The target is a GNAT-family acetyltransferase domain protein from Leptospira. The site in question spans helices, strands and adjoining loops, and presents a mixture of charged, polar and hydrophobic side chains.

Target sequence: MEEFVLIKAKIDFIKEVYDLSNSREVRENSLNPSEIPWDVHVEWYNSKIKAAPENLFLIITDVNGEFLGQVRFQAANSEEAVISISLSKTARGRSLASKILEAACKLYAAENLEKRTILAQISKDNIPSIKSFSRAAFIYDSDFELDKKQYILMKKVI

The binder is a 126-residue nanobody, and the starting sequence is: QVQLVESGGGPVEAGGSLRLSCAASGRTFSNYNYAWFRQAPGKEREFLSVLLASDGGTSIADSVKGRFTMSRDPAKITVYLQMNGLKPEDTAVYYCAATNYVPLRGYPKASDFSDWGQGTQVTVSS

Predicted complex (target, then binder):
């Protein structure tokens, strides 16, 4: 299985996204490492599937419809958006992340003509993610610290 | 723009508790960051907590971690700040703020927020 499908999120995968979001690896690499309660997730998810194009929410599946992960964009200002990607364990060993990032950025750019830059906020310790973003043509921008944890900001011009 | 209305402030004895409310009109939680700030007389606004649009979670500033908790009621489009173990140094005007943009680098600063409430006074007596 070397292919993936990006679909706009609907209610179908709410549980899978919840479980992935609360996995240790995702929490440890997130700007907010605290566990997310189910009721908080339900309200957030239902609102996100209705979001405007600048806040695009995509589900990643294989060709058989099995959940592989999610990728989201959120506006940071009128010209920039932040991308977030999380892959299930079954998807992580497949070297798919950079291909998914490229496809997602292309779709985002097509739906958001005023956006010029996509940004990623990545824990400095998350070397696999940094490499995946680099392969997707993101370049280093700057460092920042949050809650005594070190992050880098990477950017891709679109 | 969103209208924000804080309530629940007032006088309280040291060691006591208060729950502040911030009602937002005409918006949903998930596309906006909501934050609590406070400002003591003669001081700059201090970040306390944020509800993140990115994942619906919350972050709390180290200075109040363990005493303050941020929560929400999505049906009323309201965020709350539960303040326990209050100290005289917590005396301040408490502000609710909102923005539809994600912070790029670290905690959101007050300048990142476009919408502000009028504030509610909390006064902690010894």
């Amino acid at each position: 299985m070397e292919e993936f499908v990006l679909i706009k999120a609907k209610i179908d995968f709410i549980k899978e996204v919840y479980d992935l979001s609360n996995s240790r690896e995702v929490r440890e690499n997130s700007l907010n490492p605290s566990e997310i309660p189910w009721d908080v997730h339900v309200e957030w998810y239902n609102s996100k599937i209705k979001a405007a194009p600048e806040n695009l929410f995509l589900i990643i599946t294989d060709v058989n419809g099995e959940f592989l992960g999610q990728v989201r964009f959120q506006a940071a200002n009128s010209e920039e958006a932040v991308i977030s990607i999380s892959l299930s364990k079954t998807a992580r060993g497949r070297s798919l992340a950079s291909k998914i990032l490229e496809a997602a950025c292309k779709l985002y750019a097509a739906e958001n003509l005023e956006k010029r830059t996509i940004l990623a906020q990545i824990s400095k310790d998350n070397i696999p993610s940094i490499k995946s973003f680099s392969r997707a043509a993101f370049i280093y921008d700057s460092d920042f610290e949050l809650d005594k944890k070190q992050y880098i900001l990477m950017k891709k011009v679109i | 723009q969103v209208q924000l209305v804080e309530s629940g402030g007032g006088p309280v004895e040291a060691g006591g508790s208060l729950r502040l409310s911030c009602a937002a009109s005409g918006r949903t939680f998930s596309n906006y960051n909501y934050a609590w700030f406070r400002q003591a007389p003669g001081k700059e606004r201090e970040f306390l907590s944020v509800l993140l649009a990115s994942d619906g979670g919350t972050s709390i500033a180290d200075s109040v971690k363990g005493r303050f908790t941020m929560s929400r009621d999505p049906a009323k489009i309201t965020v709350y700040l539960q303040m326990n173990g209050l100290k005289p140094e917590d005396t301040a005007v408490y502000y609710c703020a909102a923005t539809n943009y994600v912070p790029l680098r670290g905690y959101p600063k007050a300048s990142d927020f476009s919408d502000w409430g009028q504030g509610t006074q909390v006064t902690v007596s010894s």

Numbering runs sequentially along each chain, not by an antibody convention. All structures and binding effects described here are computed predictions, and none has been measured. Each trial edits the incumbent, the best design up to that point.

## Trial 1: G56L, N100M, Y101I

Gly56 in the binder's CDR2 grazes target Val40 and Trp44. In CDR3, Asn100 grazes target Ala75, and Tyr101 rests against Ala75, Ala76 and Asn77. The triple variant comes out behind in the prediction. It has no reliable pose, and the loss cannot be assigned to one edit.

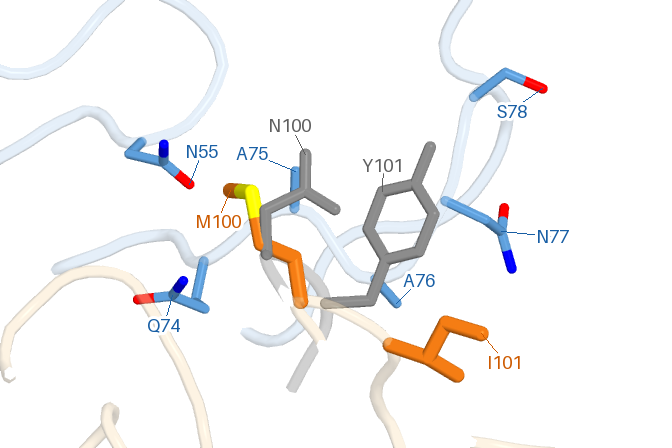
Y101I and N100M near target Gln74, Ala75, Ala76 and Asn77, with old side chains gray, new ones orange and target residues blue. Dashes in these pictures mark polar contacts in a single prediction; the description keeps to bonds found in a majority of the models.

## Trial 2: G57I

Gly57 of CDR2 makes only glancing contact with target Asn32. With isoleucine here, the modelled interaction gets weaker and the placement becomes uncertain. The loop may need glycine's small size or backbone freedom.

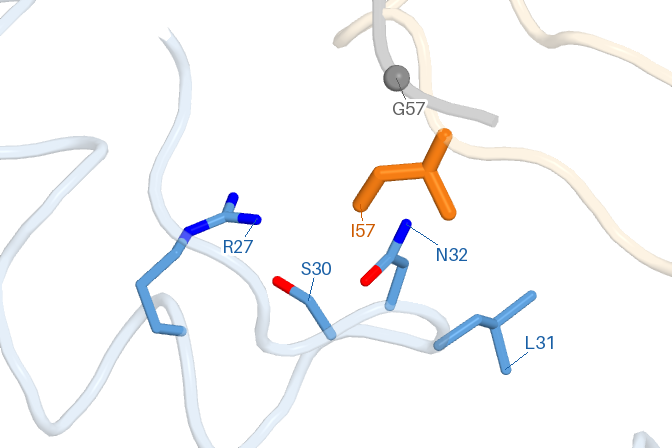
G57I beside target Arg27, Leu31 and Asn32.

## Trial 3: R105F

Arg105 of CDR3 forms a salt bridge with target Asp141, hydrogen-bonds to Ser142 and lies against Phe144 and Leu153. The edit leaves the prediction essentially unchanged, so the incumbent stays. Phenylalanine merely brushes target Phe144, suggesting that arginine's polar contacts are dispensable. A possible repulsion between binder Asp62 and target Asp147 also disappears, which may offset their loss.

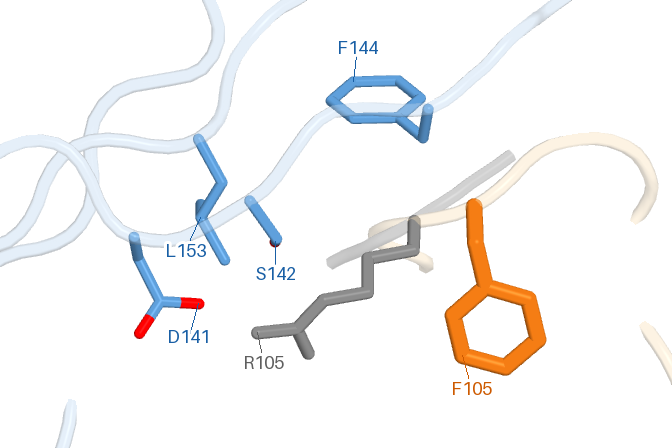
R105F with target Asp141, Ser142, Phe144 and Leu153.

## Trial 4: F29H, A53I, N100M

Phe29 of CDR1 brushes target Glu43, the backbone of CDR2's Ala53 hydrogen-bonds to target Trp44 and Lys48, and binder Asn100 grazes target Ala75. The combination is computed to be strongly unfavorable, with no dependable pose. A branched side chain could crowd the close backbone approach at 53, though that edit is not isolated.

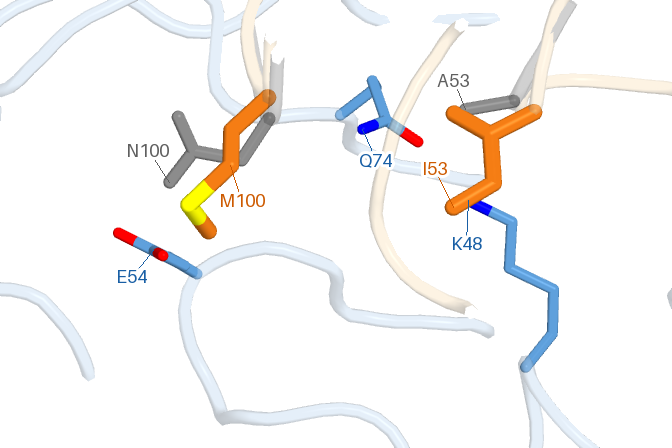
A53I and N100M with target Lys48, Glu54 and Gln74.

## Trial 5: S30Y, S59M, R105L

Ser30 of CDR1 touches target Trp44 and hydrogen-bonds to Ser47, while Ser59 of CDR2 has no steady partner. Binder Arg105 holds its contacts around target Asp141 and Phe144. This variant comes out ahead in the prediction and becomes the incumbent.

Tyr30 lies along the target helix at Glu43, Trp44 and Ser47, hydrogen-bonding to Glu43 and, through its backbone, to Lys48. Met59 reaches target Leu31, and Leu105 settles against target Gln121 and Phe144. Burying more nonpolar surface plausibly outweighs two lost CDR2 backbone hydrogen bonds, but the three edits share the credit.

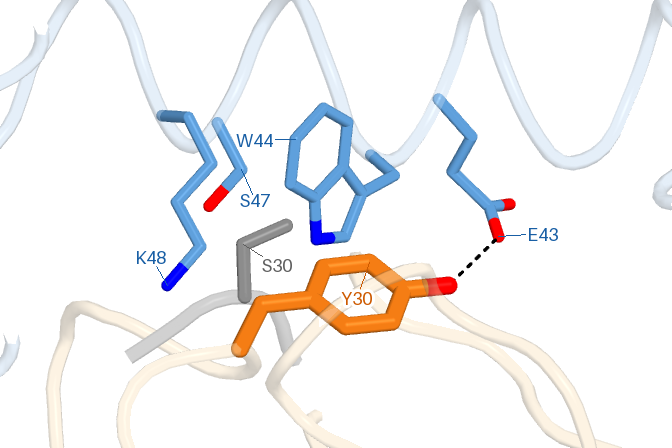
S30Y against target Glu43, Trp44, Ser47 and Lys48.

## Trial 6: A53G, D55W, L105E

The binder's Ala53 backbone bonds to target Trp44, its Asp55 pairs with target Arg27 and touches Ile36, and its Leu105 meets target Gln121 and Phe144. The modelled interaction gets much weaker, and no trustworthy pose emerges. Removing a salt bridge and putting charge on a largely nonpolar patch could both contribute.

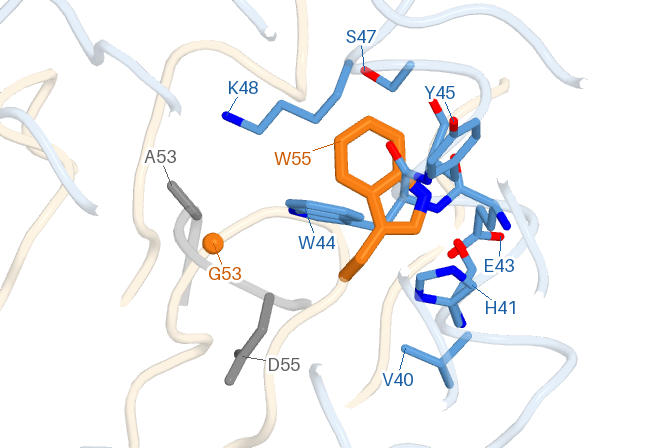
D55W and A53G, laid onto the incumbent's pose, near target Val40, Trp44 and Lys48.

## Trial 7: Y101G

In the incumbent, Tyr101 of CDR3 leans on target Val82. Removing its side chain is computed to be strongly favorable, and the edit is carried forward. Gly101 itself only skims target Gln74, but binder Pro108 now meets target Leu31, and the Ala53 backbone regains its bond to target Lys48. Losing the ring, or gaining flexibility, probably lets the loops seat better.

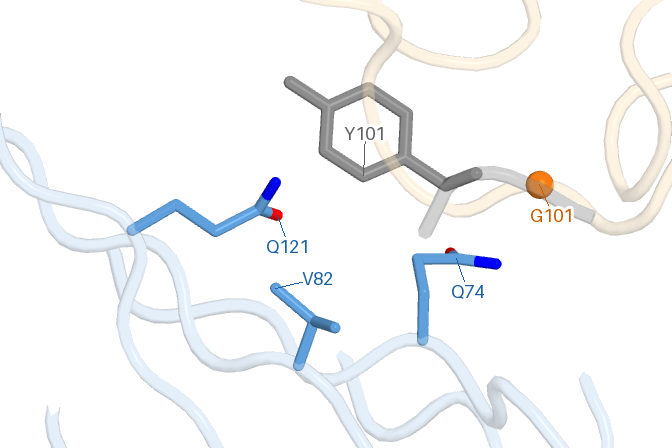
Y101G with target Gln74, Val82 and Gln121.

## Trial 8: G106F

Gly106 of CDR3 lightly touches target Leu31, Leu146 and Asp147. The variant comes out level in the prediction and is not kept. Phe106 packs against target Phe144, Leu146 and Tyr151, while binder Leu52 loses target Leu31, and Ala53 and Tyr107 each lose a backbone hydrogen bond. The gains and losses appear to cancel.

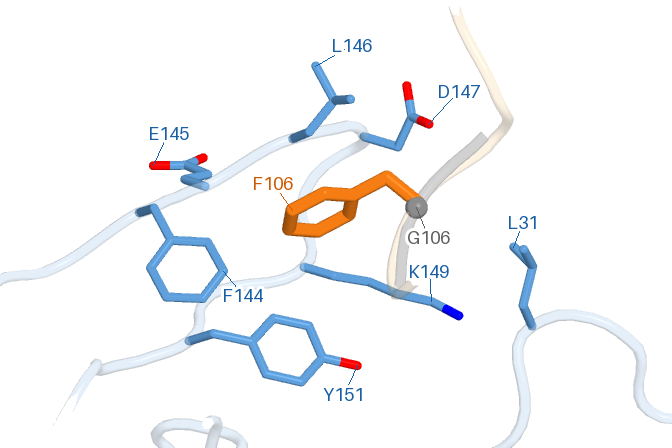
G106F among target Phe144, Leu146, Asp147 and Tyr151.

## Trial 9: G56E, L105I

Binder Gly56 sits close to target Val40 and Trp44, and Leu105 now nestles among target Gln121, Phe144, Leu146 and Tyr151. The pair falls far behind in the prediction, without a credible pose. A carboxylate beside nonpolar residues may be costly, as may isoleucine's branching near the backbone.

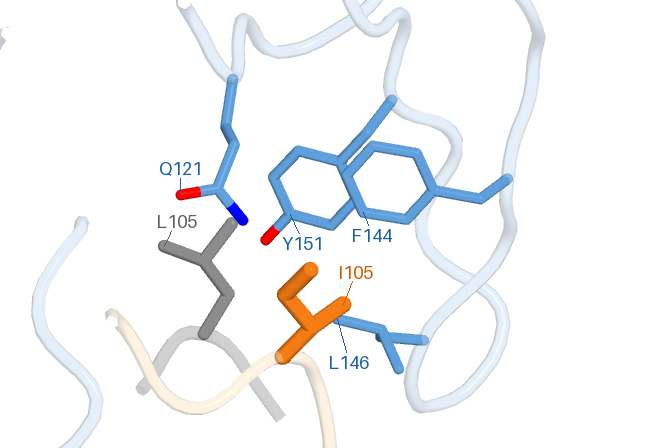
L105I, laid onto the incumbent's pose, with target Gln121, Phe144, Leu146 and Tyr151.

## Trial 10: P108Y

Pro108 of CDR3 rests on target Leu31. Its replacement is computed to be unfavorable. Tyr108 only brushes target Leu146 and Asp147, and although some contacts form elsewhere, binder Leu52 also leaves target Leu31. Proline's compact, rigid ring probably helps organize the packing around that leucine.

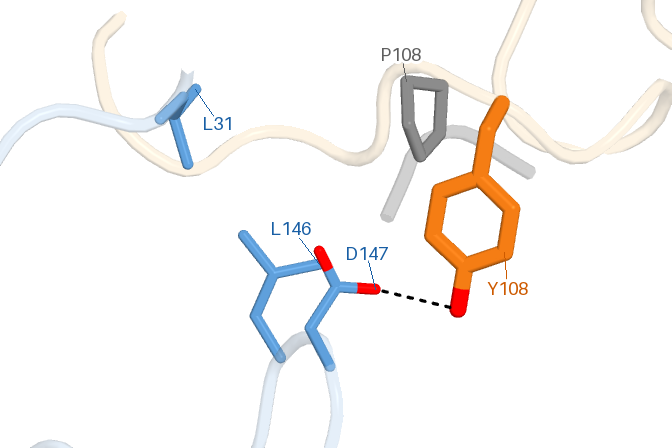
P108Y with target Leu31, Leu146 and Asp147.

## Trial 11: S54P, D55L

In CDR2, the Ser54 backbone hydrogen-bonds to target Arg72, and Asp55 pairs with target Arg27. The modelled interaction gets far weaker, leaving the pose unresolved. Proline restricts the backbone and leucine cannot form a salt bridge, so either could disrupt this polar segment.

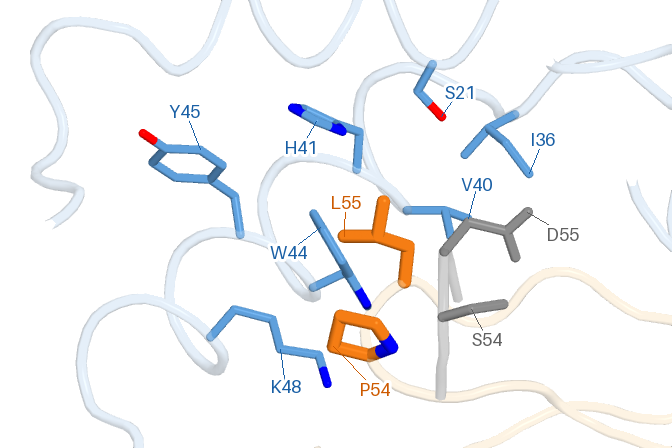
D55L and S54P, laid onto the incumbent's pose, near target Ile36, Val40 and Trp44.

## Trial 12: T58S, L105N

Thr58 of CDR2 grazes target Asn32, and binder Leu105 occupies the patch around target Phe144. The variant comes out well behind in the prediction. Ser58 makes a backbone hydrogen bond to target Asn32, but Asn105 retains only Leu146 among leucine's partners. Lost hydrophobic packing is the likelier cause, although the edits are not separated.

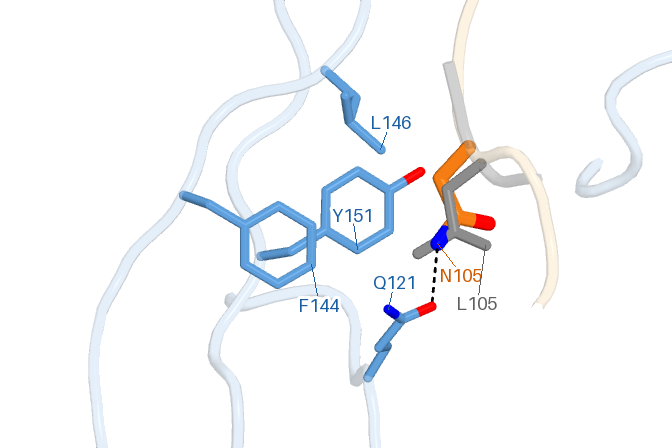
L105N with target Gln121, Phe144, Leu146 and Tyr151.

## Trial 13: G57E, N100L

Binder Gly57 skims target Asn32 and Ile36, while Asn100 now rests on target Ala76 and hydrogen-bonds to its backbone. Together the edits are computed to be highly unfavorable, and no clear pose results. Leucine's side chain cannot supply that bond, and glutamate may fit at 57 no better than isoleucine.

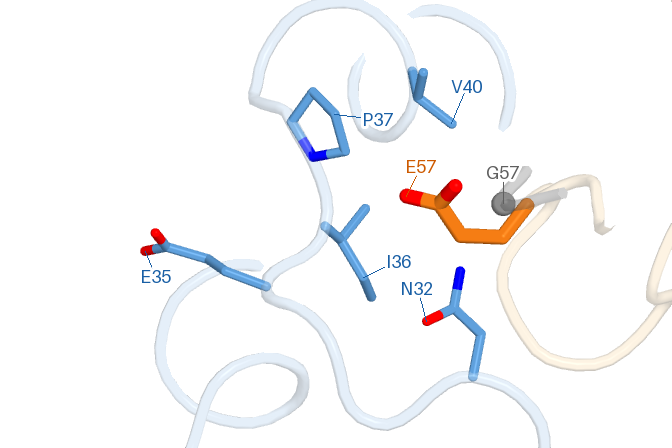
G57E near target Asn32, Glu35, Ile36 and Val40.

## Trial 14: D55V, N100V, V102Y

Binder Asp55 pairs with target Arg27, Asn100 bonds to target Ala76, and Val102 of CDR3 sits on target Ala76 and Val82. The modelled interaction weakens sharply, and the binder finds no settled placement. Two polar side chains are removed and a small one is enlarged, any of which might be responsible.

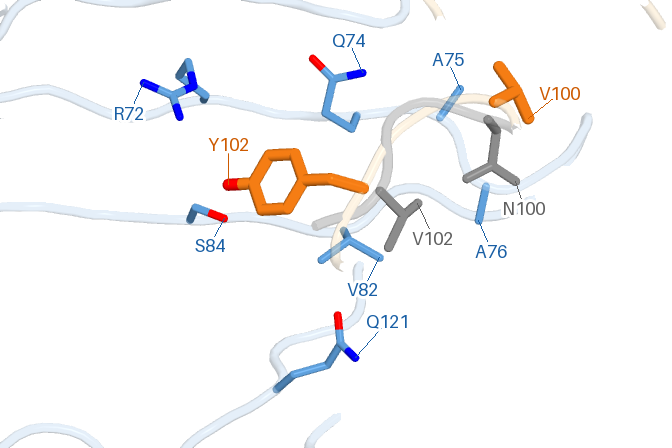
V102Y and N100V, laid onto the incumbent's pose, near target Gln74, Ala76 and Val82.

## Trial 15: N31S, L104M

Asn31 of CDR1 loosely contacts target Lys48, Ala51, Asn55 and Gln74, and Leu104 of CDR3 brushes target Leu31. The pair comes out ahead in the prediction and joins the incumbent. Ser31 hydrogen-bonds to target Asn55, and the Tyr30 backbone switches from target Lys48 to Gln74. Met104 still only brushes target Leu31, so a better CDR1 fit is the more plausible explanation, though neither edit is tried alone.

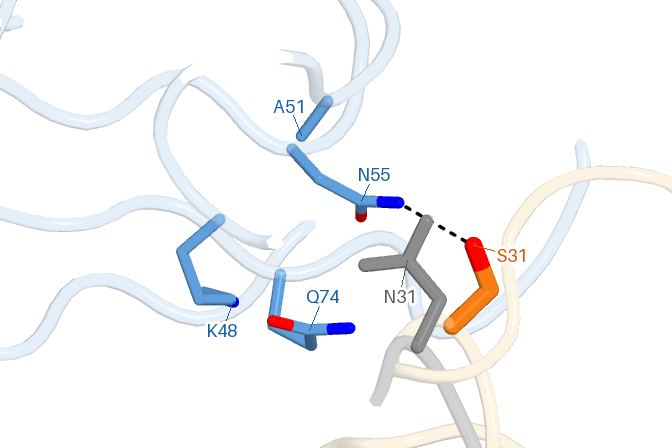
N31S with target Lys48, Ala51, Asn55 and Gln74.

## Trial 16: Y30Q, L105Y, G106I

Binder Tyr30 covers target Glu43, Trp44 and Ser47. Leu105 sits in the target's Phe144 patch, and Gly106 skims its edge at Leu146. This set is computed to be very unfavorable and yields no reliable pose. Loss of the ring at 30 and crowding in CDR3 are both possible reasons.

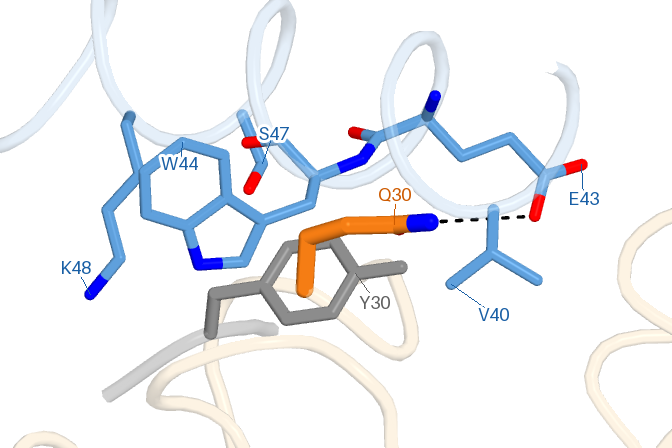
Y30Q against target Glu43, Trp44, Ser47 and Lys48.

## Trial 17: G57D

Binder Gly57 again lies just within reach of target Asn32 and Ile36. Aspartate puts the design far behind in the prediction, with its pose in doubt. Since both nonpolar and acidic replacements lose on their own, limited room or backbone geometry is a likelier constraint than charge alone.

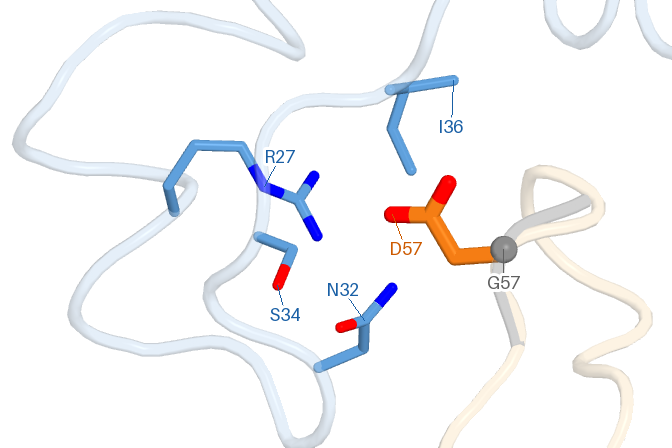
G57D, laid onto the incumbent's pose, near target Arg27, Asn32 and Ile36.

## Trial 18: L105G

Binder Leu105 packs among target Gln121, Phe144, Leu146 and Tyr151. Without its side chain, the modelled interaction gets weaker. Gly105 barely reaches target Leu146 and Tyr151, and this single edit supports the inference that leucine's packing contributes.

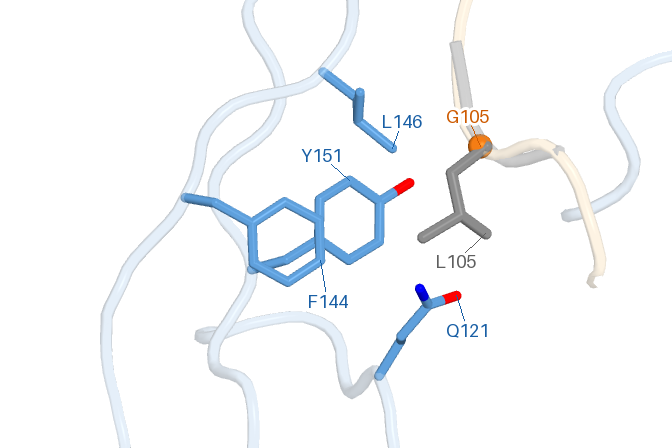
L105G with target Gln121, Phe144, Leu146 and Tyr151.

## What the target wants

The best design overall comes from trial 15 and carries S30Y, N31S, S59M, Y101G, L104M and R105L. It comes out far ahead of the start in the prediction, with a confidently modelled interface.

Final sequence: QVQLVESGGGPVEAGGSLRLSCAASGRTFYSYNYAWFRQAPGKEREFLSVLLASDGGTMIADSVKGRFTMSRDPAKITVYLQMNGLKPEDTAVYYCAATNGVPMLGYPKASDFSDWGQGTQVTVSS

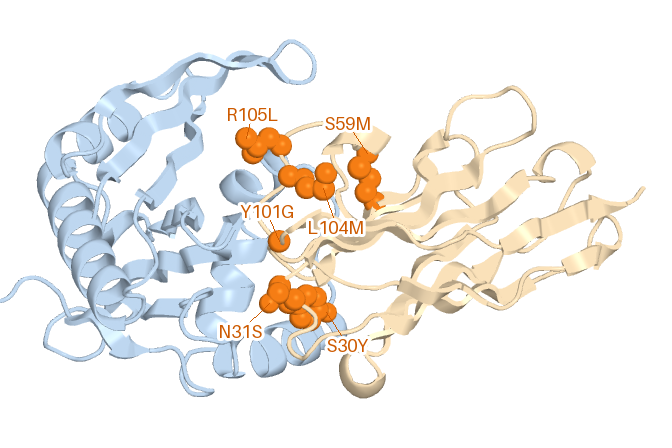
The final complex, with the target pale blue, the binder pale orange and side chains that differ from the start as orange spheres.

The predictions favor a binder that covers three partly or wholly nonpolar patches. Tyr30 lies on the target helix around Trp44, Leu105 fits beside target Phe144, Leu146 and Tyr151, and Leu52, Met59 and Pro108 gather around target Leu31. The small Val102 adds packing on target Ala76 and Val82.

The favored design also has well-matched polar partners. Binder Asp55 and framework Arg72 form salt bridges with target Arg27 and Glu43, respectively, while Ser31 and Asn100 hydrogen-bond to target Asn55 and the Ala76 backbone. Binder positions 53, 54, 58 and 107 bond through their backbones. Support for most of these choices comes from modelled contacts and combined edits.

Single edits give the firmest guidance: the predictions favor glycine at 57 and 101, leucine over glycine at 105, and proline over tyrosine at 108. More tentatively, they argue against replacing Gly56 or Asp55 and against polar side chains at 105. Added bulk brings no predicted gain when its contacts come at the expense of others, as at 106.